Q: The target is a DUF1659 domain-containing protein from the Terrabacteria group.

Target sequence: MGKMQLLFSNEVTLDDNRSMRLEYKITENLKADSGEPYYGIQIAKYLGNNVEIDEIKGISYSKDKVEAIIKILYENVVTPISMVEIIDDLITLEAV

Starting nanobody, numbered sequentially: EVQLVESGGGLVQAGGSLRLSCVASGITKRRKFMAWYRQPPGNERDWVATILGDLTSYADSVKGRFTVSRDNAKNTLYLQMNSLEPEDTATYYCWDYSEEIWGQGTLVTVSS

Predicted complex (target, then binder):
């Protein structure tokens, strides 16, 4: 339904020598009633044959704000589970 | 109404240090998502550093020399600037992503 663009990826070697790859994407969806775009975040984690994906679709109508969030998540190697905890704290206090 | 006021700027010799402060006036419970920008004379405003909760991010040009931090009790955002260079000369602004407001700016001049 929505559009998705990969912004960052990295690969991290874990303490047990497995490689973890992370992909950080911005998502774009349109409001059903207005067609106005709103932006979210998807983080995918690849570790061996396992894939973990979490997404928050509606963070802000500001693409620049969501891109700034994604950049700092990437630089701090935030995983899908951690992203949800971090963003939930922000959304609760930044609702529209 | 929330307003941001920067302070701590001034004239300093190369190699020196300054700490900038950004204080919110008004009632606010949130400044978890903020940034520092700077505008060198005659140039556009450049991103310097961002703080998101406990996470931080820095422009390559300041990494290792500048540290952004937050004192929640004082509602104050800080920028510790070490090993200052003449190219750090600029008006420094704080930005609140949540309120989408700028501060008034504080001038930093680094002499060689």
């Amino acid at each position: 339904m929505g559009k998705m663009q990969l912004l960052f990826s990295n690969e991290v070697t874990l303490d047990d020598n497995r490689s973890m790859r992370l992909e950080y994407k911005i998502t774009e969806n349109l409001k059903a009633d207005s067609g106005e775009p709103y932006y979210g975040i998807q983080i995918a984690k690849y570790l061996g044959n396992n894939v973990e994906i979490d997404e928050i679709k509606g963070i802000s109508y500001s693409k620049d704000k969501v891109e700034a969030i994604i950049k700092i998540l990437y630089e701090n190697v935030v995983t899908p589970i951690s992203m949800v905890e971090i963003i939930d704290d922000l959304i609760t206090l930044e609702a529209v | 109404e929330v307003q941001l006021v920067e302070s701590g700027g001034g004239l300093v010799q190369a190699g020196g240090s300054l700490r900038l402060s950004c204080v919110a006036s008004g009632i606010t419970k949130r400044r978890k998502f903020m940034a520092w920008y700077r505008q060198p004379p005659g140039n556009e405003r450049d991103w310097v550093a961002t703080i998101l909760g406990d996470l931080t991010s820095y422009a390559d040009s300041v990494k290792g020399r500048f540290t952004v931090s937050r004192d929640n009790a004082k509602n104050t955002l800080y920028l510790q600037m070490n090993s200052l260079e003449p190219e750090d000369t600029a008006t420094y602004y704080c930005w609140d992503y949540s309120e989408e407001i700028w501060g008034q700016g504080t001038l930093v001049t680094v002499s060689s």

A: All structures and binding effects here are predictions from modelled interfaces, not measurements.

Q: How does the design with Ser98 to Met and Glu99 to Ser, both in CDR3, compare with the start?

A: It is predicted to outperform it and becomes the baseline. Ser98 hydrogen-bonds to the target's Glu94, whereas Met98 packs against its Leu90, which the binder's Phe33 now also reaches. Position 99 has no stable contact either way. Covering a hydrophobic residue plausibly helps, but the substitutions' effects cannot be separated.

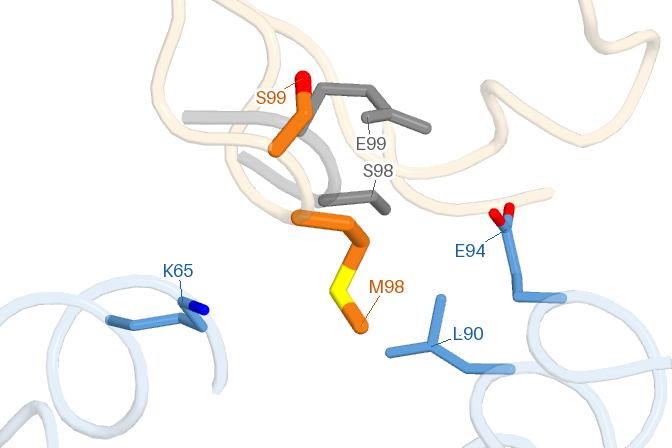
Ser98 to Met and Glu99 to Ser near target Lys65, Leu90 and Glu94, with old side chains gray, new ones orange and target residues blue. Throughout, dashed lines are the polar contacts of just the one model drawn; the text follows the consensus of the predictions, so the two can differ.

Q: Do Arg31 to Tyr in CDR1 and Leu55 to Val in CDR2 leave binding unchanged?

A: No, predicted binding drops sharply, so the baseline stays. Neither residue at 31 engages the target steadily. Val55 keeps leucine's contacts with target Ile72 and Asn76 and adds Ile86, but the binder's Ser57 loses its hydrogen bond to target Lys71, and its Tyr97 leaves target Ala68. Either substitution could be responsible.

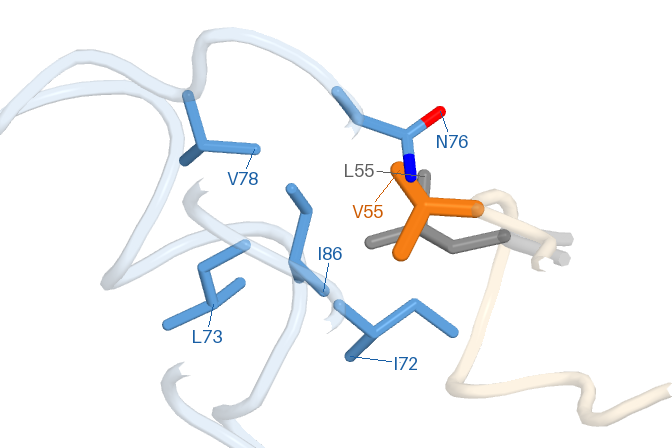
Leu55 to Val beside target Ile72, Asn76 and Ile86.

Q: What is the outcome of Arg30 to Phe in CDR1 with Met98 to His?

A: A predicted reduction, and neither is kept. Arg30 only grazes the target's C-terminal end, and Phe30 finds no lasting partner. His98 lies against target Glu94 instead of Leu90, and the binder's Phe33 also leaves Leu90. Uncovering that leucine may contribute, as may the lost backbone hydrogen bond from binder Tyr97 to target Lys65.

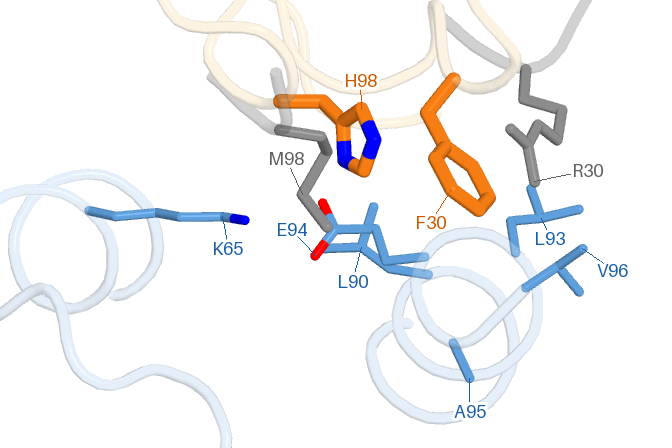
Met98 to His and Arg30 to Phe near target Leu90 and Glu94.

Q: Say what Gly53 to Phe, in CDR2, does to the interaction.

A: It tightens the modelled interaction and joins the baseline. Glycine has no steady contact, while the ring lies against Ile86, Asp89, Leu90 and Leu93 on a target helix. Covering this largely hydrophobic patch apparently outweighs losing the salt bridge from binder Lys32 to target Asp89.

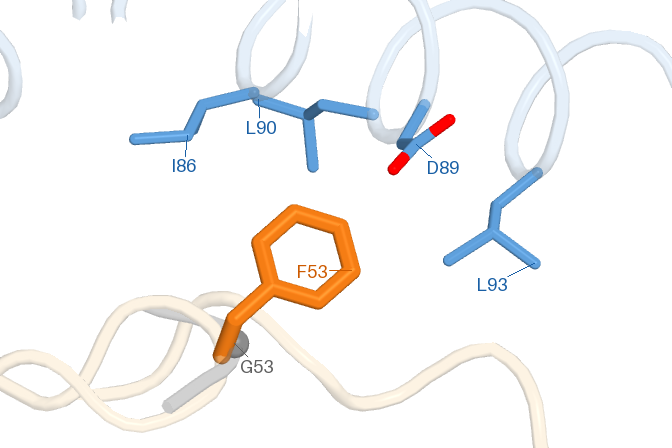
Gly53 to Phe against target Ile86, Asp89, Leu90 and Leu93.

Q: Is binding enhanced by Leu55 to Val alone?

A: No, it is predicted to be greatly diminished, and Leu55 stays. Leucine rests on target Ile72 and Asn76, whereas the valine design has no reliable placement. A shorter side chain that branches next to the backbone may fit poorly here.

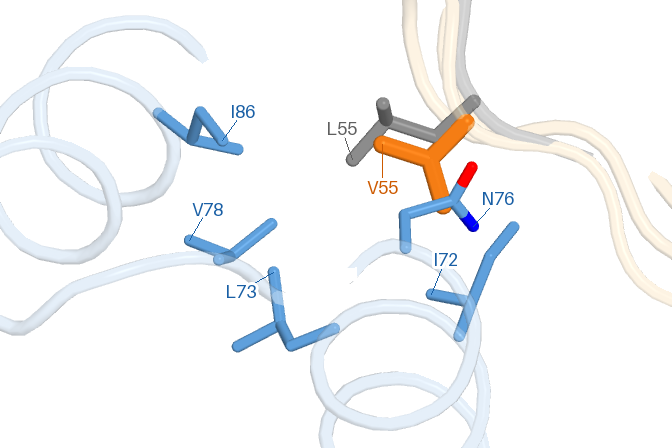
Leu55 to Val, laid onto the baseline pose near target Ile72 and Asn76.

Q: With Phe33 to Leu, in CDR1, would binding suffer?

A: Yes, it is expected to suffer, so Phe33 remains. The ring spans target Lys65, Ile69 and Leu90, but leucine reaches only Ile69. The binder's Met98 also shifts from Leu90 to Lys65, and its Glu100 loses a salt bridge to that lysine. Hydrophobicity without the ring's breadth seems insufficient.

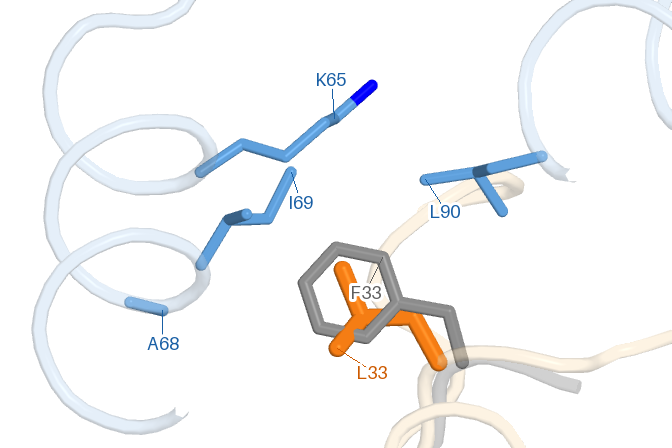
Phe33 to Leu near target Lys65, Ile69 and Leu90.

Q: How does Phe33 to Gln, with Glu100 to Arg in CDR3, compare with the baseline?

A: It falls far short in the predictions and is dropped. No dependable binding arrangement emerges. Glutamine puts a polar group where the ring meets target Ile69 and Leu90, and arginine replaces the partner of target Lys65 with a like charge. Either could be costly.

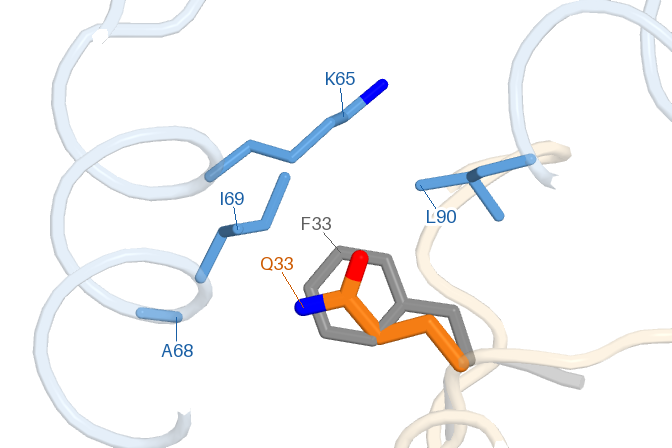
Phe33 to Gln, laid onto the baseline pose near target Lys65, Ile69 and Leu90.

Q: Do Thr50 to Asn and Ile51 to Val, in CDR2, leave binding unchanged?

A: No, computed binding falls steeply, and both are discarded. Thr50 sits against target Ile72, which Ile51 only brushes, and the new design cannot be placed with confidence. Asparagine may suit that nonpolar contact poorly, or valine may alter the loop's support.

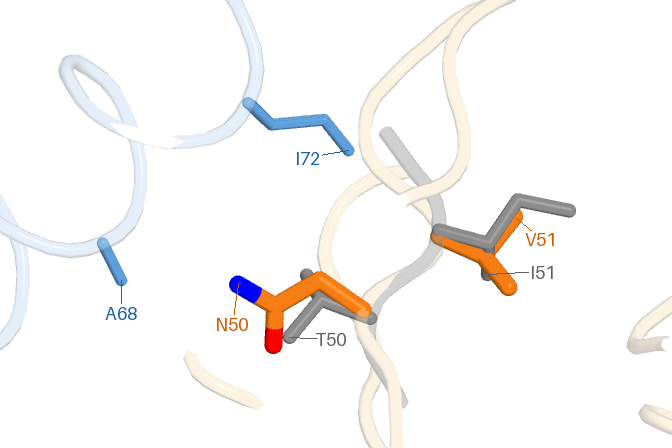
Thr50 to Asn and Ile51 to Val, laid onto the baseline pose near target Ala68 and Ile72.

Q: What is the outcome of Leu55 to Thr?

A: A large predicted reduction, so Leu55 stays. Threonine still meets target Ile72 and Asn76, so the contacts do not explain it. Like valine, it is short and branches early, suggesting that leucine's shape matters.

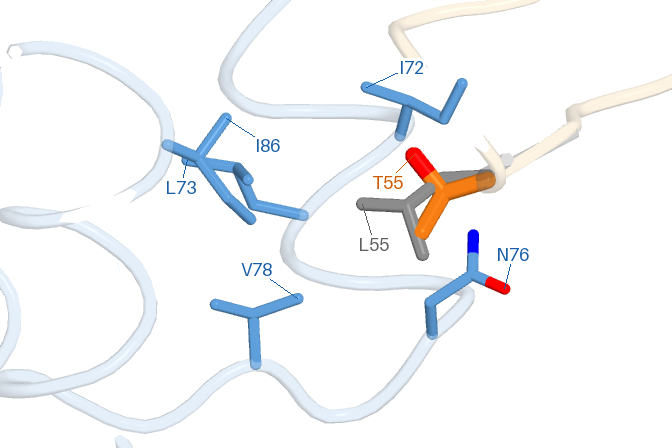
Leu55 to Thr beside target Ile72 and Asn76.

Q: Say what Ser57 to Gln, in CDR2, does to the interaction.

A: It greatly loosens the modelled interaction and is not kept. Serine touches target Ile72 and hydrogen-bonds to Glu75. Glutamine loses that bond and lies against Ile72 and Lys71, while the binder's framework Trp47 loses contact with that lysine. The longer side chain probably crowds this spot.

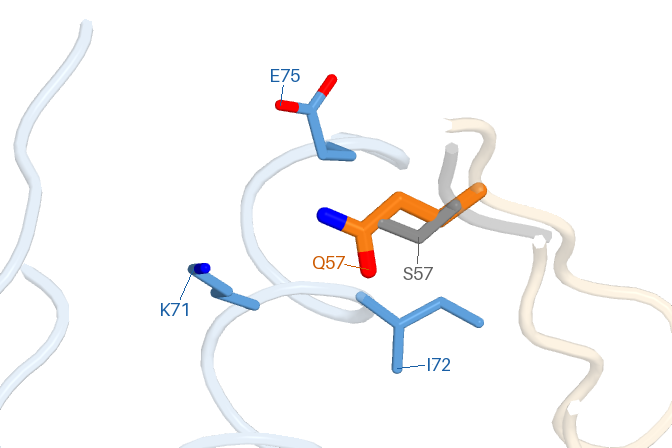
Ser57 to Gln near target Lys71, Ile72 and Glu75.

Q: Is binding enhanced by Arg30 to Ser with Lys32 to Tyr, both in CDR1?

A: Yes, it is predicted to be enhanced, and both enter the baseline. Arg30's hydrogen bonds to the backbone of target Leu93 and Val96 disappear, and Ser30 just skims Glu94. However, Tyr32 keeps lysine's contact with Leu93 and adds packing and a backbone hydrogen bond with Glu94. That may compensate, though neither substitution is assessed alone.

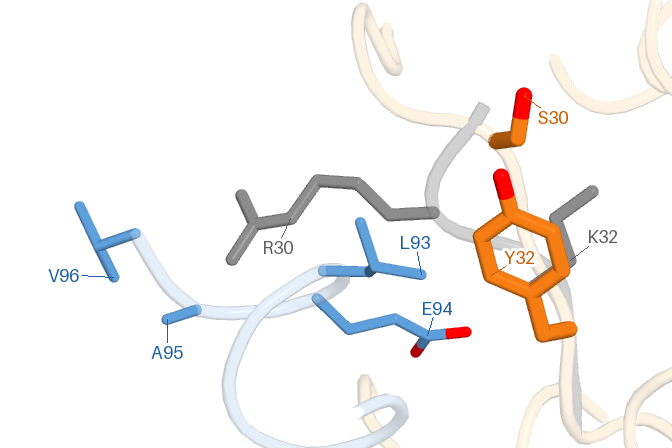
Lys32 to Tyr and Arg30 to Ser near target Leu93, Glu94 and Val96.

Q: With Arg31 to Tyr and Ser57 to Ile, would binding suffer?

A: Yes, severely by prediction, so the baseline stands. The design has no convincing pose. Arg31 by now forms a salt bridge with target Glu94, which tyrosine cannot make, and isoleucine lacks Ser57's hydroxyl for target Glu75. Both losses could matter.

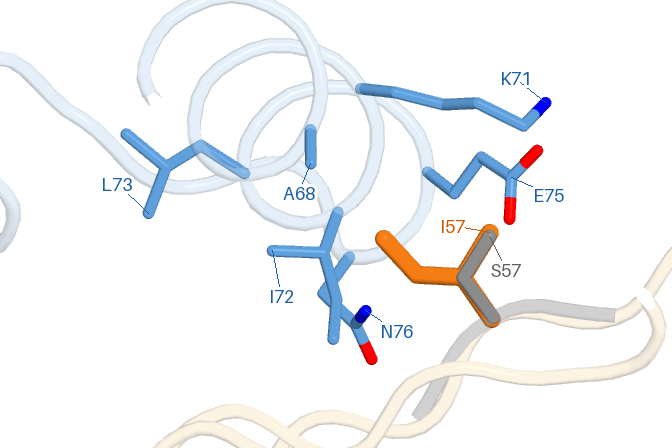
Ser57 to Ile, laid onto the baseline pose near target Lys71, Ile72 and Glu75.

Q: How does Phe33 to Val, with Leu52 to Phe in CDR2, compare with the baseline?

A: Its predicted affinity falls far short, and it is dropped. Its placement is uncertain. Valine may be too small to span target Ile69 and Leu90, and phenylalanine too bulky for Leu52's place among target Ile72, Ile86 and Leu90.

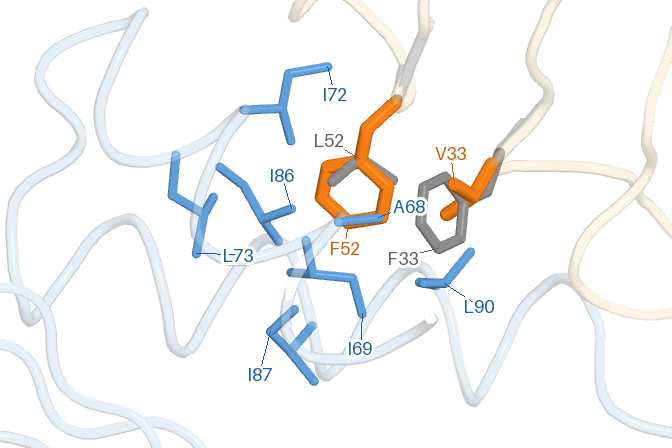
Leu52 to Phe and Phe33 to Val, laid onto the baseline pose near target Ile69, Ile72, Ile86 and Leu90.

Q: Do Ser30 to Asn and, in CDR2, Tyr58 to Pro leave binding unchanged?

A: No, predicted binding drops heavily, and neither is kept. No trustworthy pose emerges. Ser30 and Tyr58 only graze target Glu94 and Glu75 respectively, so lost contacts explain little. Proline might distort the backbone beside the binder's Ser57.

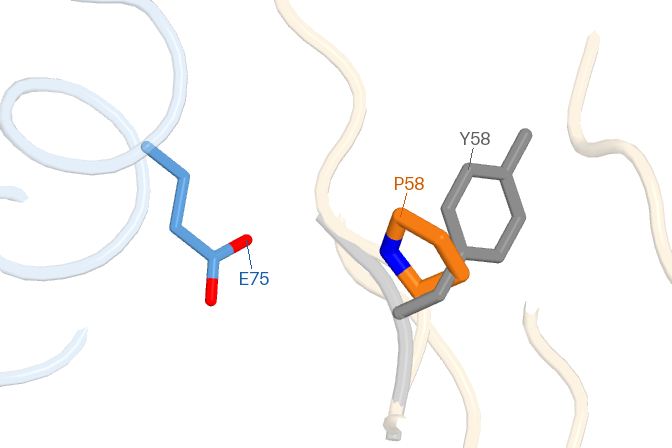
Tyr58 to Pro, laid onto the baseline pose near target Glu75.

Q: What is the outcome of Leu52 to Gly with Ser57 to Arg?

A: A large computed reduction, leaving the baseline in place. The nanobody adopts a different pose. Gly52 gives up leucine's packing on target Ile72, Ile86 and Leu90 and merely brushes Asp88. Arg57 trades target Ile72 and Glu75 for Thr92 and a salt bridge with Asp89, apparently too little to replace the original interface.

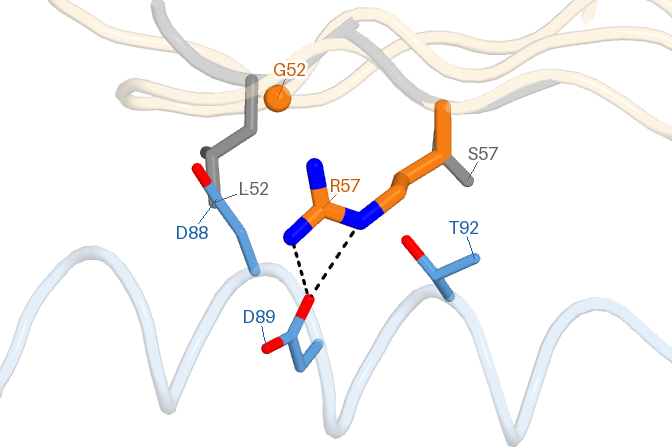
Ser57 to Arg and Leu52 to Gly near target Asp88, Asp89 and Thr92, with the old binder laid onto the new pose.

Q: Say what Ser30 to Asn with Tyr58 to Ile does to the interaction.

A: Nothing notable; the modelled interaction holds, and the baseline is retained. Both positions still only skim target Glu94 and Glu75, while binder Ser57 gains a hydrogen bond to target Lys71. Since Asn30 is tolerated here, proline is the likelier cause of the earlier drop.

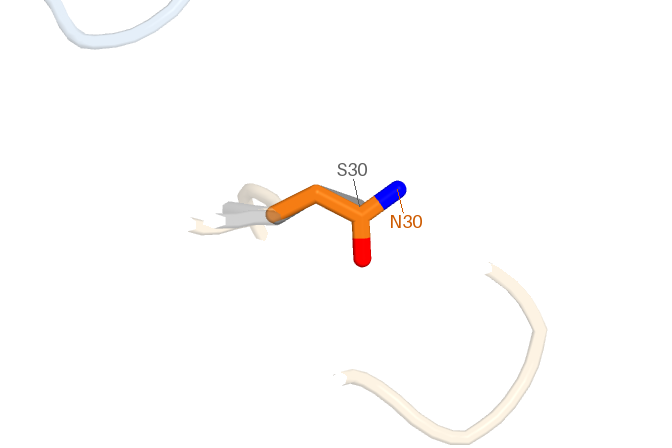
Ser30 to Asn, with no target residue close enough to be drawn.

Q: Which design is best overall?

A: The one carrying Arg30 to Ser, Lys32 to Tyr, Gly53 to Phe, Ser98 to Met and Glu99 to Ser. It has a confidently modelled interface and is predicted to bind far better than the start.

Final sequence: EVQLVESGGGLVQAGGSLRLSCVASGITKSRYFMAWYRQPPGNERDWVATILFDLTSYADSVKGRFTVSRDNAKNTLYLQMNSLEPEDTATYYCWDYMSEIWGQGTLVTVSS

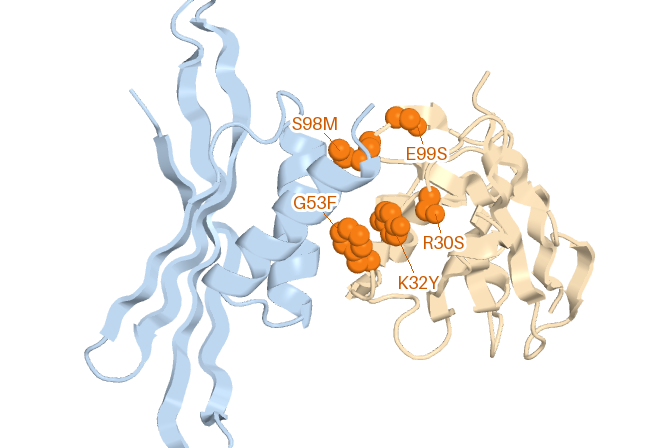
The final complex, with the target pale blue, the binder pale orange and side chains that differ from the start as orange spheres.

Q: What does this target want from a binder?

A: The predictions favor well-fitted hydrophobic cover of its helical residues Ile69, Ile72, Ile86, Leu90 and Leu93. On the binder, that means aromatic rings at 33 and 53 and leucine at 55, each supported by single substitutions. Leu52, Thr50, Met98 and Tyr32 also belong to the favored interface, though their evidence comes from paired changes.

Around that core, the models favor a small hydrogen-bonding serine at binder position 57 for target Glu75, and retain binder Arg31 and Glu100 opposite target Glu94 and Lys65. They disfavor shrinking the binder's Phe33, short branched residues at 55, bulk at 57 and probably proline at 58.